Nanobody substitutions against an Emiliania huxleyi CULT domain

The target was a CULT domain-containing protein from Emiliania huxleyi, possibly a single domain of a longer chain.

Target sequence: LVCAQCGSPISTAEELCTERVDTFARAVYAYELDVLDEEAWCYSATNPSDTRFDVARFRLPADAARACRLRFEGVPTAEHSWFPPFLWSMACCERCRSHLGWAFHREGASTPEFVGLILTHL

Starting nanobody: QVQLVETGGGLVQPGGSLKLSCAASGSLFRFYTLGWYRQAPGKQRELVATMTSDGRTNSEDSVKGRFTISRDNAKNTVYLQMNSLKPEDTAVYYCNANLDYGPALEYWGQGTQVTVSS

Modelled complex:
Amino acid sequence: LVCAQCGSPISTAEELCTERVDTFARAVYAYELDVLDEEAWCYSATNPSDTRFDVARFRLPADAARACRLRFEGVPTAEHSWFPPFLWSMACCERCRSHLGWAFHREGASTPEFVGLILTHL
Amino acid sequence: QVQLVETGGGLVQPGGSLKLSCAASGSLFRFYTLGWYRQAPGKQRELVATMTSDGRTNSEDSVKGRFTISRDNAKNTVYLQMNSLKPEDTAVYYCNANLDYGPALEYWGQGTQVTVSS
């Protein structure tokens, strides 16, 4: 998968988290979808402006060169997190700064445990 | 939490101009849709102008051509330039911020009074 805006490589099937998370916010519902030829649990959330985000979860790549293709912006916050108890920050394309989703952090962690990437932005 | 603080309100004659400012705290300013709303005594709060995070603007018909919304992401500040002011523009003006493409994060300022009177 690549950034829809600039084509920068972002993620592959290797990083795809296919398993259903145990807990997500009431504003979120889960469904199954084929992503990168894998059946994976995906998540739909609608913000108050009625914008719908269809999100798949990805681990960060183990390869540091590929991991740096995402830029995380903002101080992680638990406020209205779609995947409690994780704190969230914005995840953007490092190359073009386009918004691609959110990084989800455990409290005190130096790196996110996963990123939720918006399928239509990839 | 984001704090929004409006300044620039005051008393002005009809036909005059004012520029409102709203300073925001926090590091996510560039991701907000920013807006100006107003509320006159005895009326509902109404939208005046908005600007999305990518710079698209919208404004109420009664202020088009007279009011201009702008933003400076480096200063975490949104502005409302108000020209050709009329007595019906008298209201408390509120700054609003909504996170674009994210969880339900909405913030309001405390407001600044604009009075257009001779």

The site comprised target strand residues Asn47, Phe53, Glu73, Trp88, Met90, Cys92 and Trp102, with loop residues Pro48, Ser49, Gly74, Glu79, His80, Trp82, Arg97 and His99. The nanobody met it through CDR1 and CDR3. Numbering is sequential along each chain, rather than by an antibody scheme.

All structures and binding changes were computed, not measured. Each mutant was made from the reference, the best design so far, and compared with it.

Mutant 1. The predicted effect of F31V on binding was a reduction. In CDR1, Phe31 had rested against target Glu73, Met90 and Cys92. The valine mutant could not be placed with confidence, so its contacts were unknown, but a short, branched side chain may not span that patch.

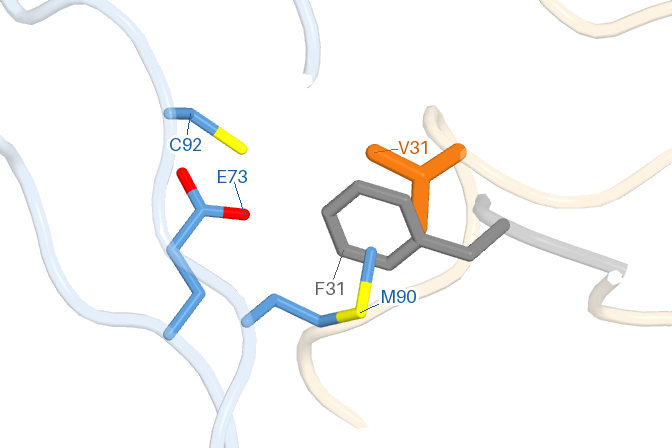
F31V near target Glu73, Met90 and Cys92, with the old side chain gray, the new one orange and target residues blue. The close-ups each come from a single predicted structure, whose polar contacts are dashed; only those that persist from model to model count as bonds in the text.

Mutant 2. The binder was altered by R30N and Y101N, and its predicted grip loosened. Arg30 in CDR1 had formed a salt bridge with target Glu73. It also hydrogen-bonded to the backbone of target Arg97 and lay against that residue despite their like charges. Tyr101 in CDR3 had contacted target Phe53 and His99. No reliable pose emerged, and the two substitutions could not be judged separately.

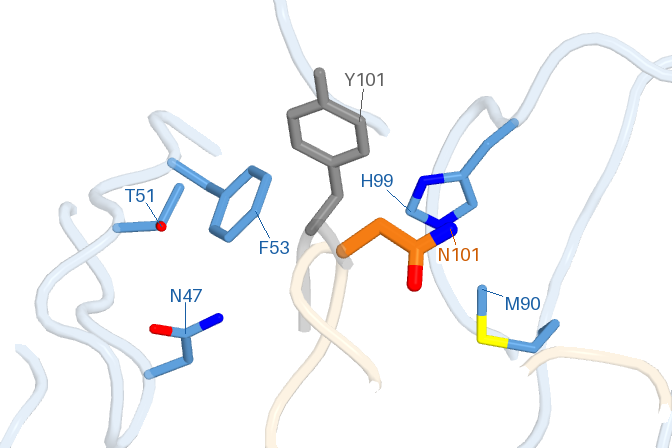
Y101N near target Asn47, Phe53, Met90 and His99.

Mutant 3. Against the reference, G102L likely lost on binding. Gly102 in CDR3 had only grazed target Asn47, Phe53, Trp82 and Trp102. The mutant's placement was uncertain. Leucine might seem suited to such aromatic surroundings, but the loop may need glycine's small size or backbone freedom.

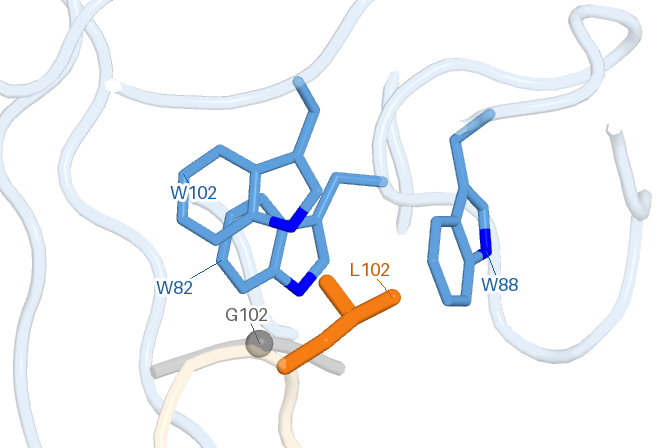
G102L near target Trp82, Trp88 and Trp102.

Mutant 4. The effect of R30G on modelled binding was a decrease. Glycine had no side chain with which to reach target Glu73 or the Arg97 backbone. No dependable complex was obtained, but losing those interactions plausibly outweighed any relief of repulsion from Arg97.

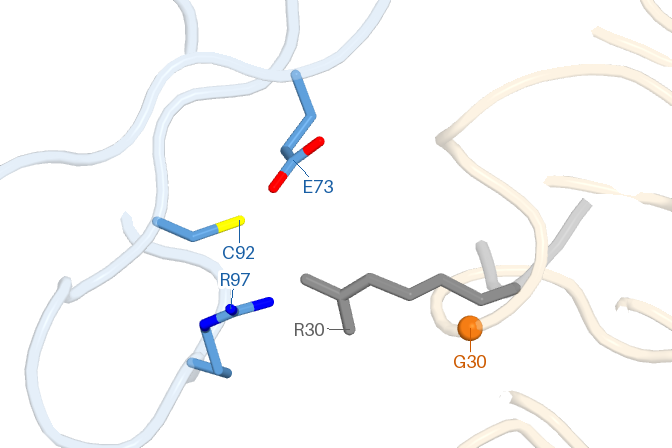
R30G near target Glu73, Cys92 and Arg97.

Mutant 5. The binder received R30N alone, and its predicted hold weakened. Asparagine can donate hydrogen bonds, but it is short and neutral and could not replace the salt bridge to target Glu73. The pose was unresolved. R30N thus sufficed for a loss, leaving the effect of Y101N in mutant 2 unknown.

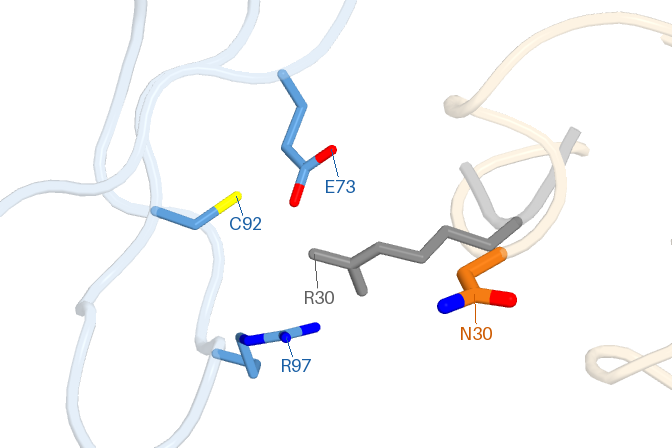
R30N near target Glu73, Cys92 and Arg97.

Mutant 6. F31L was predicted to bind less well than the reference. Leucine kept the hydrophobic character of phenylalanine, yet gave no trustworthy pose. Together with valine, this suggested that target Glu73, Met90 and Cys92 suited a broad, flat ring better than an aliphatic chain.

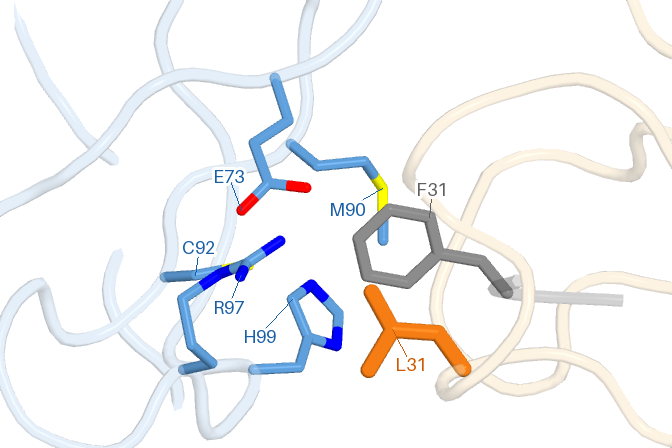
F31L near target Glu73, Met90 and Cys92.

Mutant 7. The predicted effect of Y101Q on binding was an improvement. The tyrosine's packing against target Phe53 and His99 gave way to a backbone hydrogen bond from Gln101 to target Trp102. Binder Gly102 now made a backbone hydrogen bond to target Asn47, while binder Leu105 lost contact with target His80. Because the new bonds used the main chain, the slimmer side chain may have helped by letting CDR3 settle. This mutant became the reference.

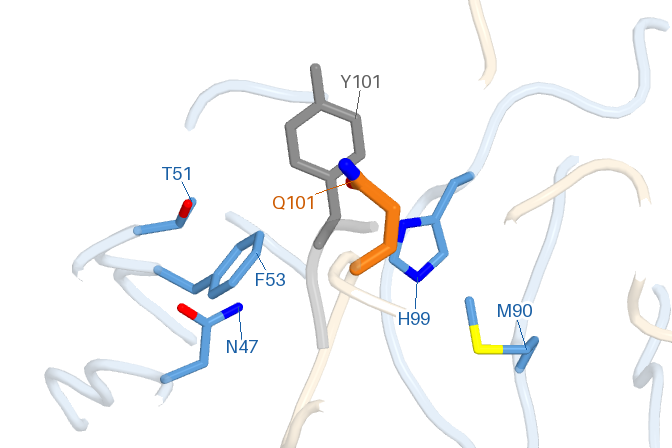
Y101Q near target Asn47, Phe53, Met90 and His99.

Mutant 8. The new reference was altered by R30N, and its predicted grip loosened sharply. Arg30 had still been engaging target Glu73 and Arg97, and without it no credible pose was found. Gln101 apparently could not compensate for losing the CDR1 salt bridge.

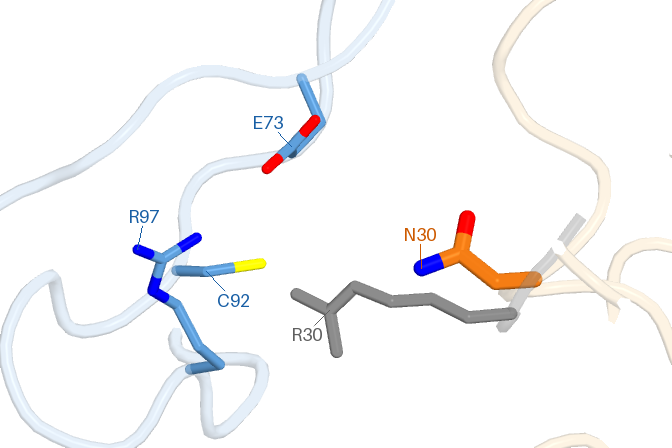
R30N beside target Glu73, Cys92 and Arg97.

Mutant 9. Against the reference, R30S with Q101F likely lost on binding by a wide margin. Serine removed the charge facing target Glu73, while phenylalanine restored a ring at the residue whose backbone bonded to target Trp102. The binding mode was undetermined, and either substitution could have been responsible.

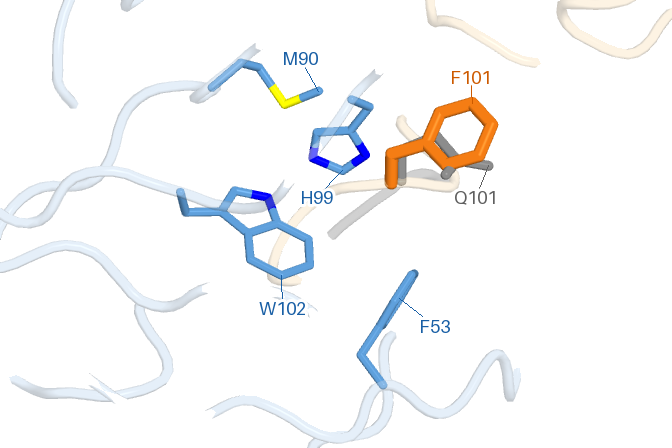
Q101F near target Phe53, Met90, His99 and Trp102.

Mutant 10. The effect of L99W on computed binding was a large reduction. Leu99 in CDR3 had leaned on target Trp88. The mutant could not be positioned reliably, but an indole may have been too bulky for a space that accommodated leucine.

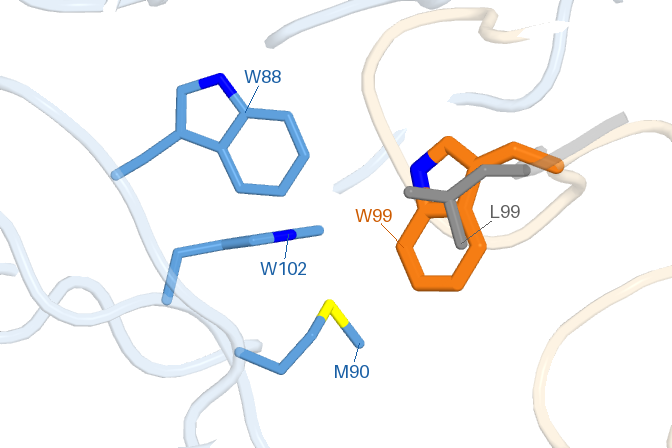
L99W near target Trp88, Met90 and Trp102.

Mutant 11. The binder received G102D, and its predicted hold became much weaker. The backbone of Gly102 had bonded to target Asn47, and the mutant had no well-defined pose. Aspartate added both bulk and charge among aromatic residues. Since neutral leucine also lost, crowding or backbone strain was the more general explanation.

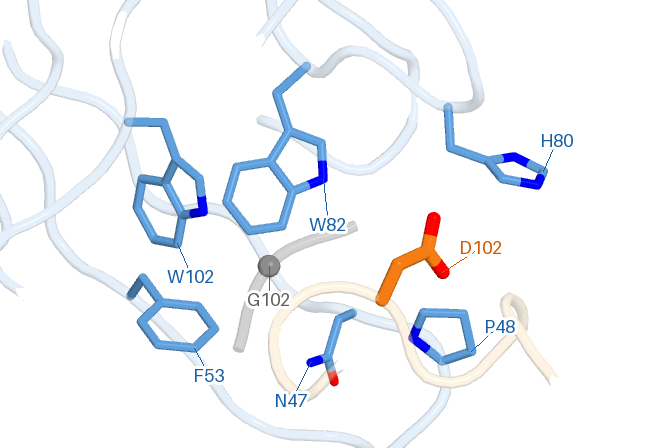
G102D laid onto the earlier design's pose, near target Asn47, Phe53, Trp82 and Trp102.

Mutant 12. F31E was predicted to bind far less well than the reference. It removed the ring from target Met90 and Cys92 and introduced an acid where phenylalanine had touched target Glu73. The geometry remained uncertain, but lost packing and charge repulsion could both have contributed.

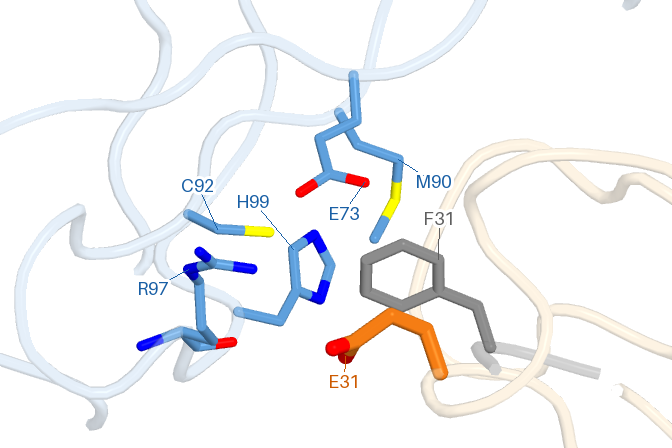
F31E near target Glu73, Met90, Cys92 and Arg97.

Mutant 13. The predicted effect of G102Y on binding was a steep reduction. Tyrosine offered a ring to the nearby target tryptophans, but no convincing pose resulted. Aliphatic, acidic and aromatic replacements had now all lost, suggesting that only a minimal residue let the backbone approach target Asn47.

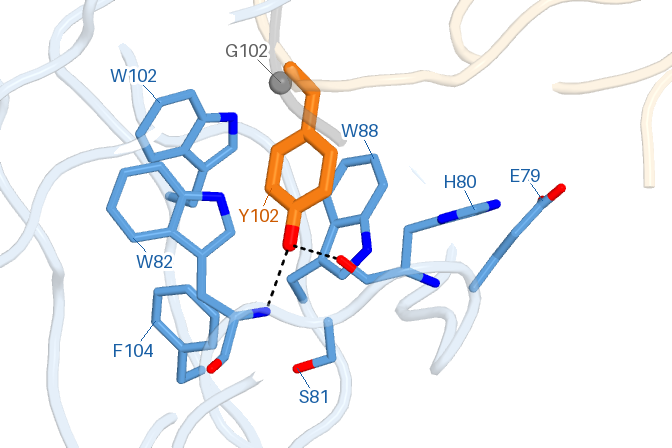
G102Y near target His80, Trp82, Trp88 and Trp102.

Mutant 14. The binder was altered by F31W, and its predicted grip tightened. Trp31 retained the contacts with target Glu73, Met90 and Cys92, extended to target His99, and added a hydrogen bond to Glu73. Binder Leu28 stopped packing on target Met90, as did binder Arg30 on target Arg97. The indole's broad face and NH donor probably suited this part-nonpolar, part-acidic patch, offering what valine, leucine and glutamate could not. This mutant became the reference.

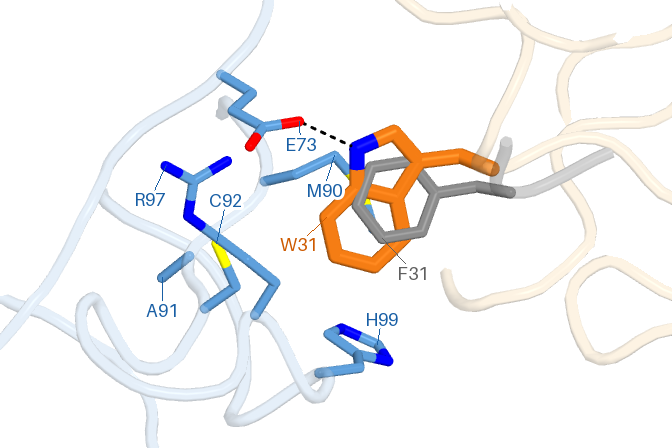
F31W near target Glu73, Met90, Cys92 and His99.

Mutant 15. Against the reference, N98L with A104N likely won on binding. Both lay in CDR3, where position 98 had no steady target contact before or after. Ala104 had touched target Pro48, and Asn104 kept that contact while adding hydrogen bonds to target Asn47 and Ser49. An amide suited this polar edge, but Leu98 might have influenced loop shape, so the gain could be assigned only to the pair. Both were carried forward.

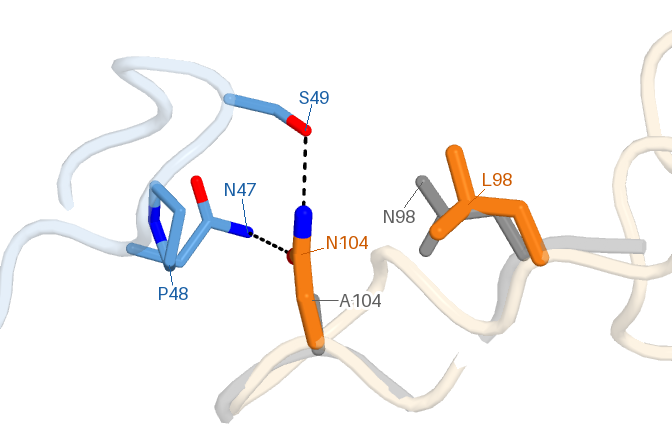
A104N and N98L, with target Asn47, Pro48 and Ser49.

Mutant 16. The effect of L105N on modelled binding was a reduction. Leu105 in CDR3 had packed against target Glu79 and Trp88, whereas Asn105 touched target Pro48 and hydrogen-bonded to Ser49. Binder Asn104 lost its contacts with target Asn47, Pro48 and Ser49 and met Trp88 instead. Binder Gln101 gained a hydrogen bond to target His99, and binder Pro103 reached target Trp102. The loop appeared to have rearranged without its hydrophobic anchor, and the new contacts evidently did not make up the loss.

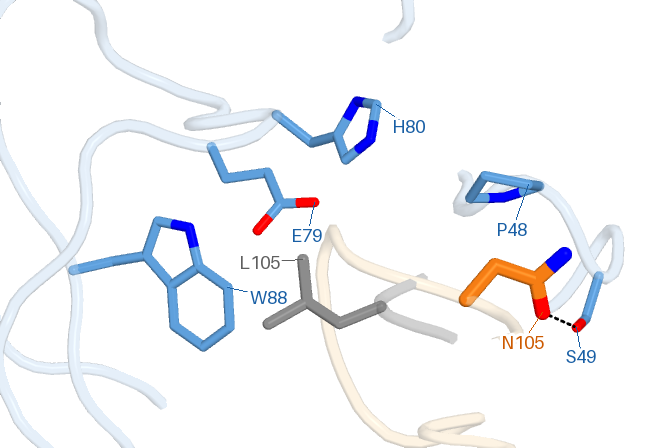
L105N near target Pro48, Ser49, Glu79 and Trp88.

Mutant 17. The binder received Q101F alone, and its predicted hold weakened greatly. Phe101 kept the backbone bond to target Trp102 and added packing against target His99, while binder Asp100 gained a hydrogen bond to target Ser49. However, binder Gly102 lost its bond to target Asn47, and binder Asn104 lost its bonds to Asn47 and Ser49. As with the original tyrosine, a ring here seemed to gain local contact at the expense of the loop's fit.

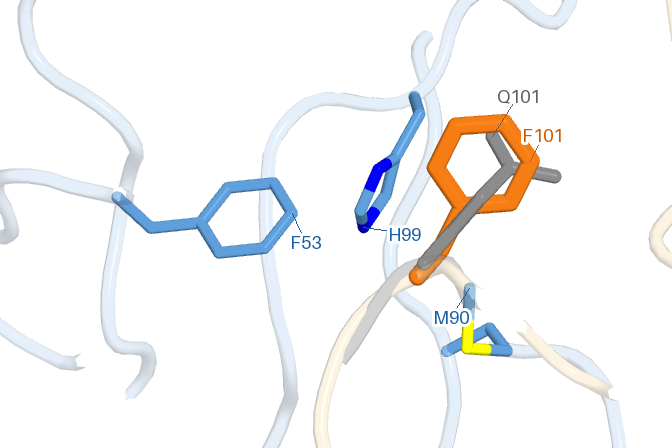
Q101F near target Phe53, Met90 and His99.

Mutant 18. Against the reference, L28Y likely lost on binding. In CDR1, both leucine and tyrosine lay against target Glu73 and Gly74. The larger ring found no additional partner, and the contacts did not explain the decline.

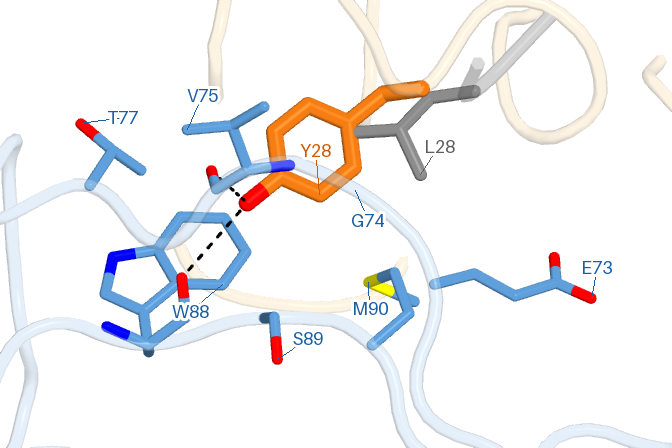
L28Y near target Glu73, Gly74, Trp88 and Met90.

The best design was mutant 15, carrying F31W, N98L, Y101Q and A104N. It was predicted to bind far better than the starting nanobody, with moderate confidence in the modelled interface.

Final sequence: QVQLVETGGGLVQPGGSLKLSCAASGSLFRWYTLGWYRQAPGKQRELVATMTSDGRTNSEDSVKGRFTISRDNAKNTVYLQMNSLKPEDTAVYYCNALLDQGPNLEYWGQGTQVTVSS

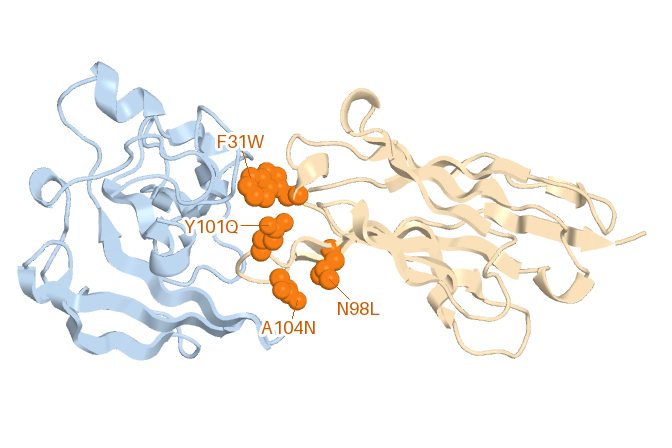
The whole final complex, with the target pale blue, the binder pale orange and side chains that differ from the start as orange spheres.

In CDR1, the predictions favored a long, positive arginine at 30 to pair with target Glu73, and tryptophan at 31 to cover Met90, Cys92 and His99 while hydrogen-bonding to Glu73. Leucine was preferred to tyrosine at 28, beside binder Ser27, which bonded to the target Gly74 backbone.

In CDR3, they favored moderately sized hydrophobic side chains around target Trp88, supplied by Leu99, Leu105 and the unvaried Pro103, which also met target His80 and Trp82. Glutamine at 101 and glycine at 102 suited a loop whose backbone bonded to target Trp102 and Asn47. Asparagine at 104, tested only with Leu98, matched target Asn47 and Ser49.

The choices disfavored by the predictions were short neutral residues at 30, aliphatic or acidic residues at 31, tryptophan at 99, aromatic rings at 101, added side chains at 102 and polar asparagine at 105.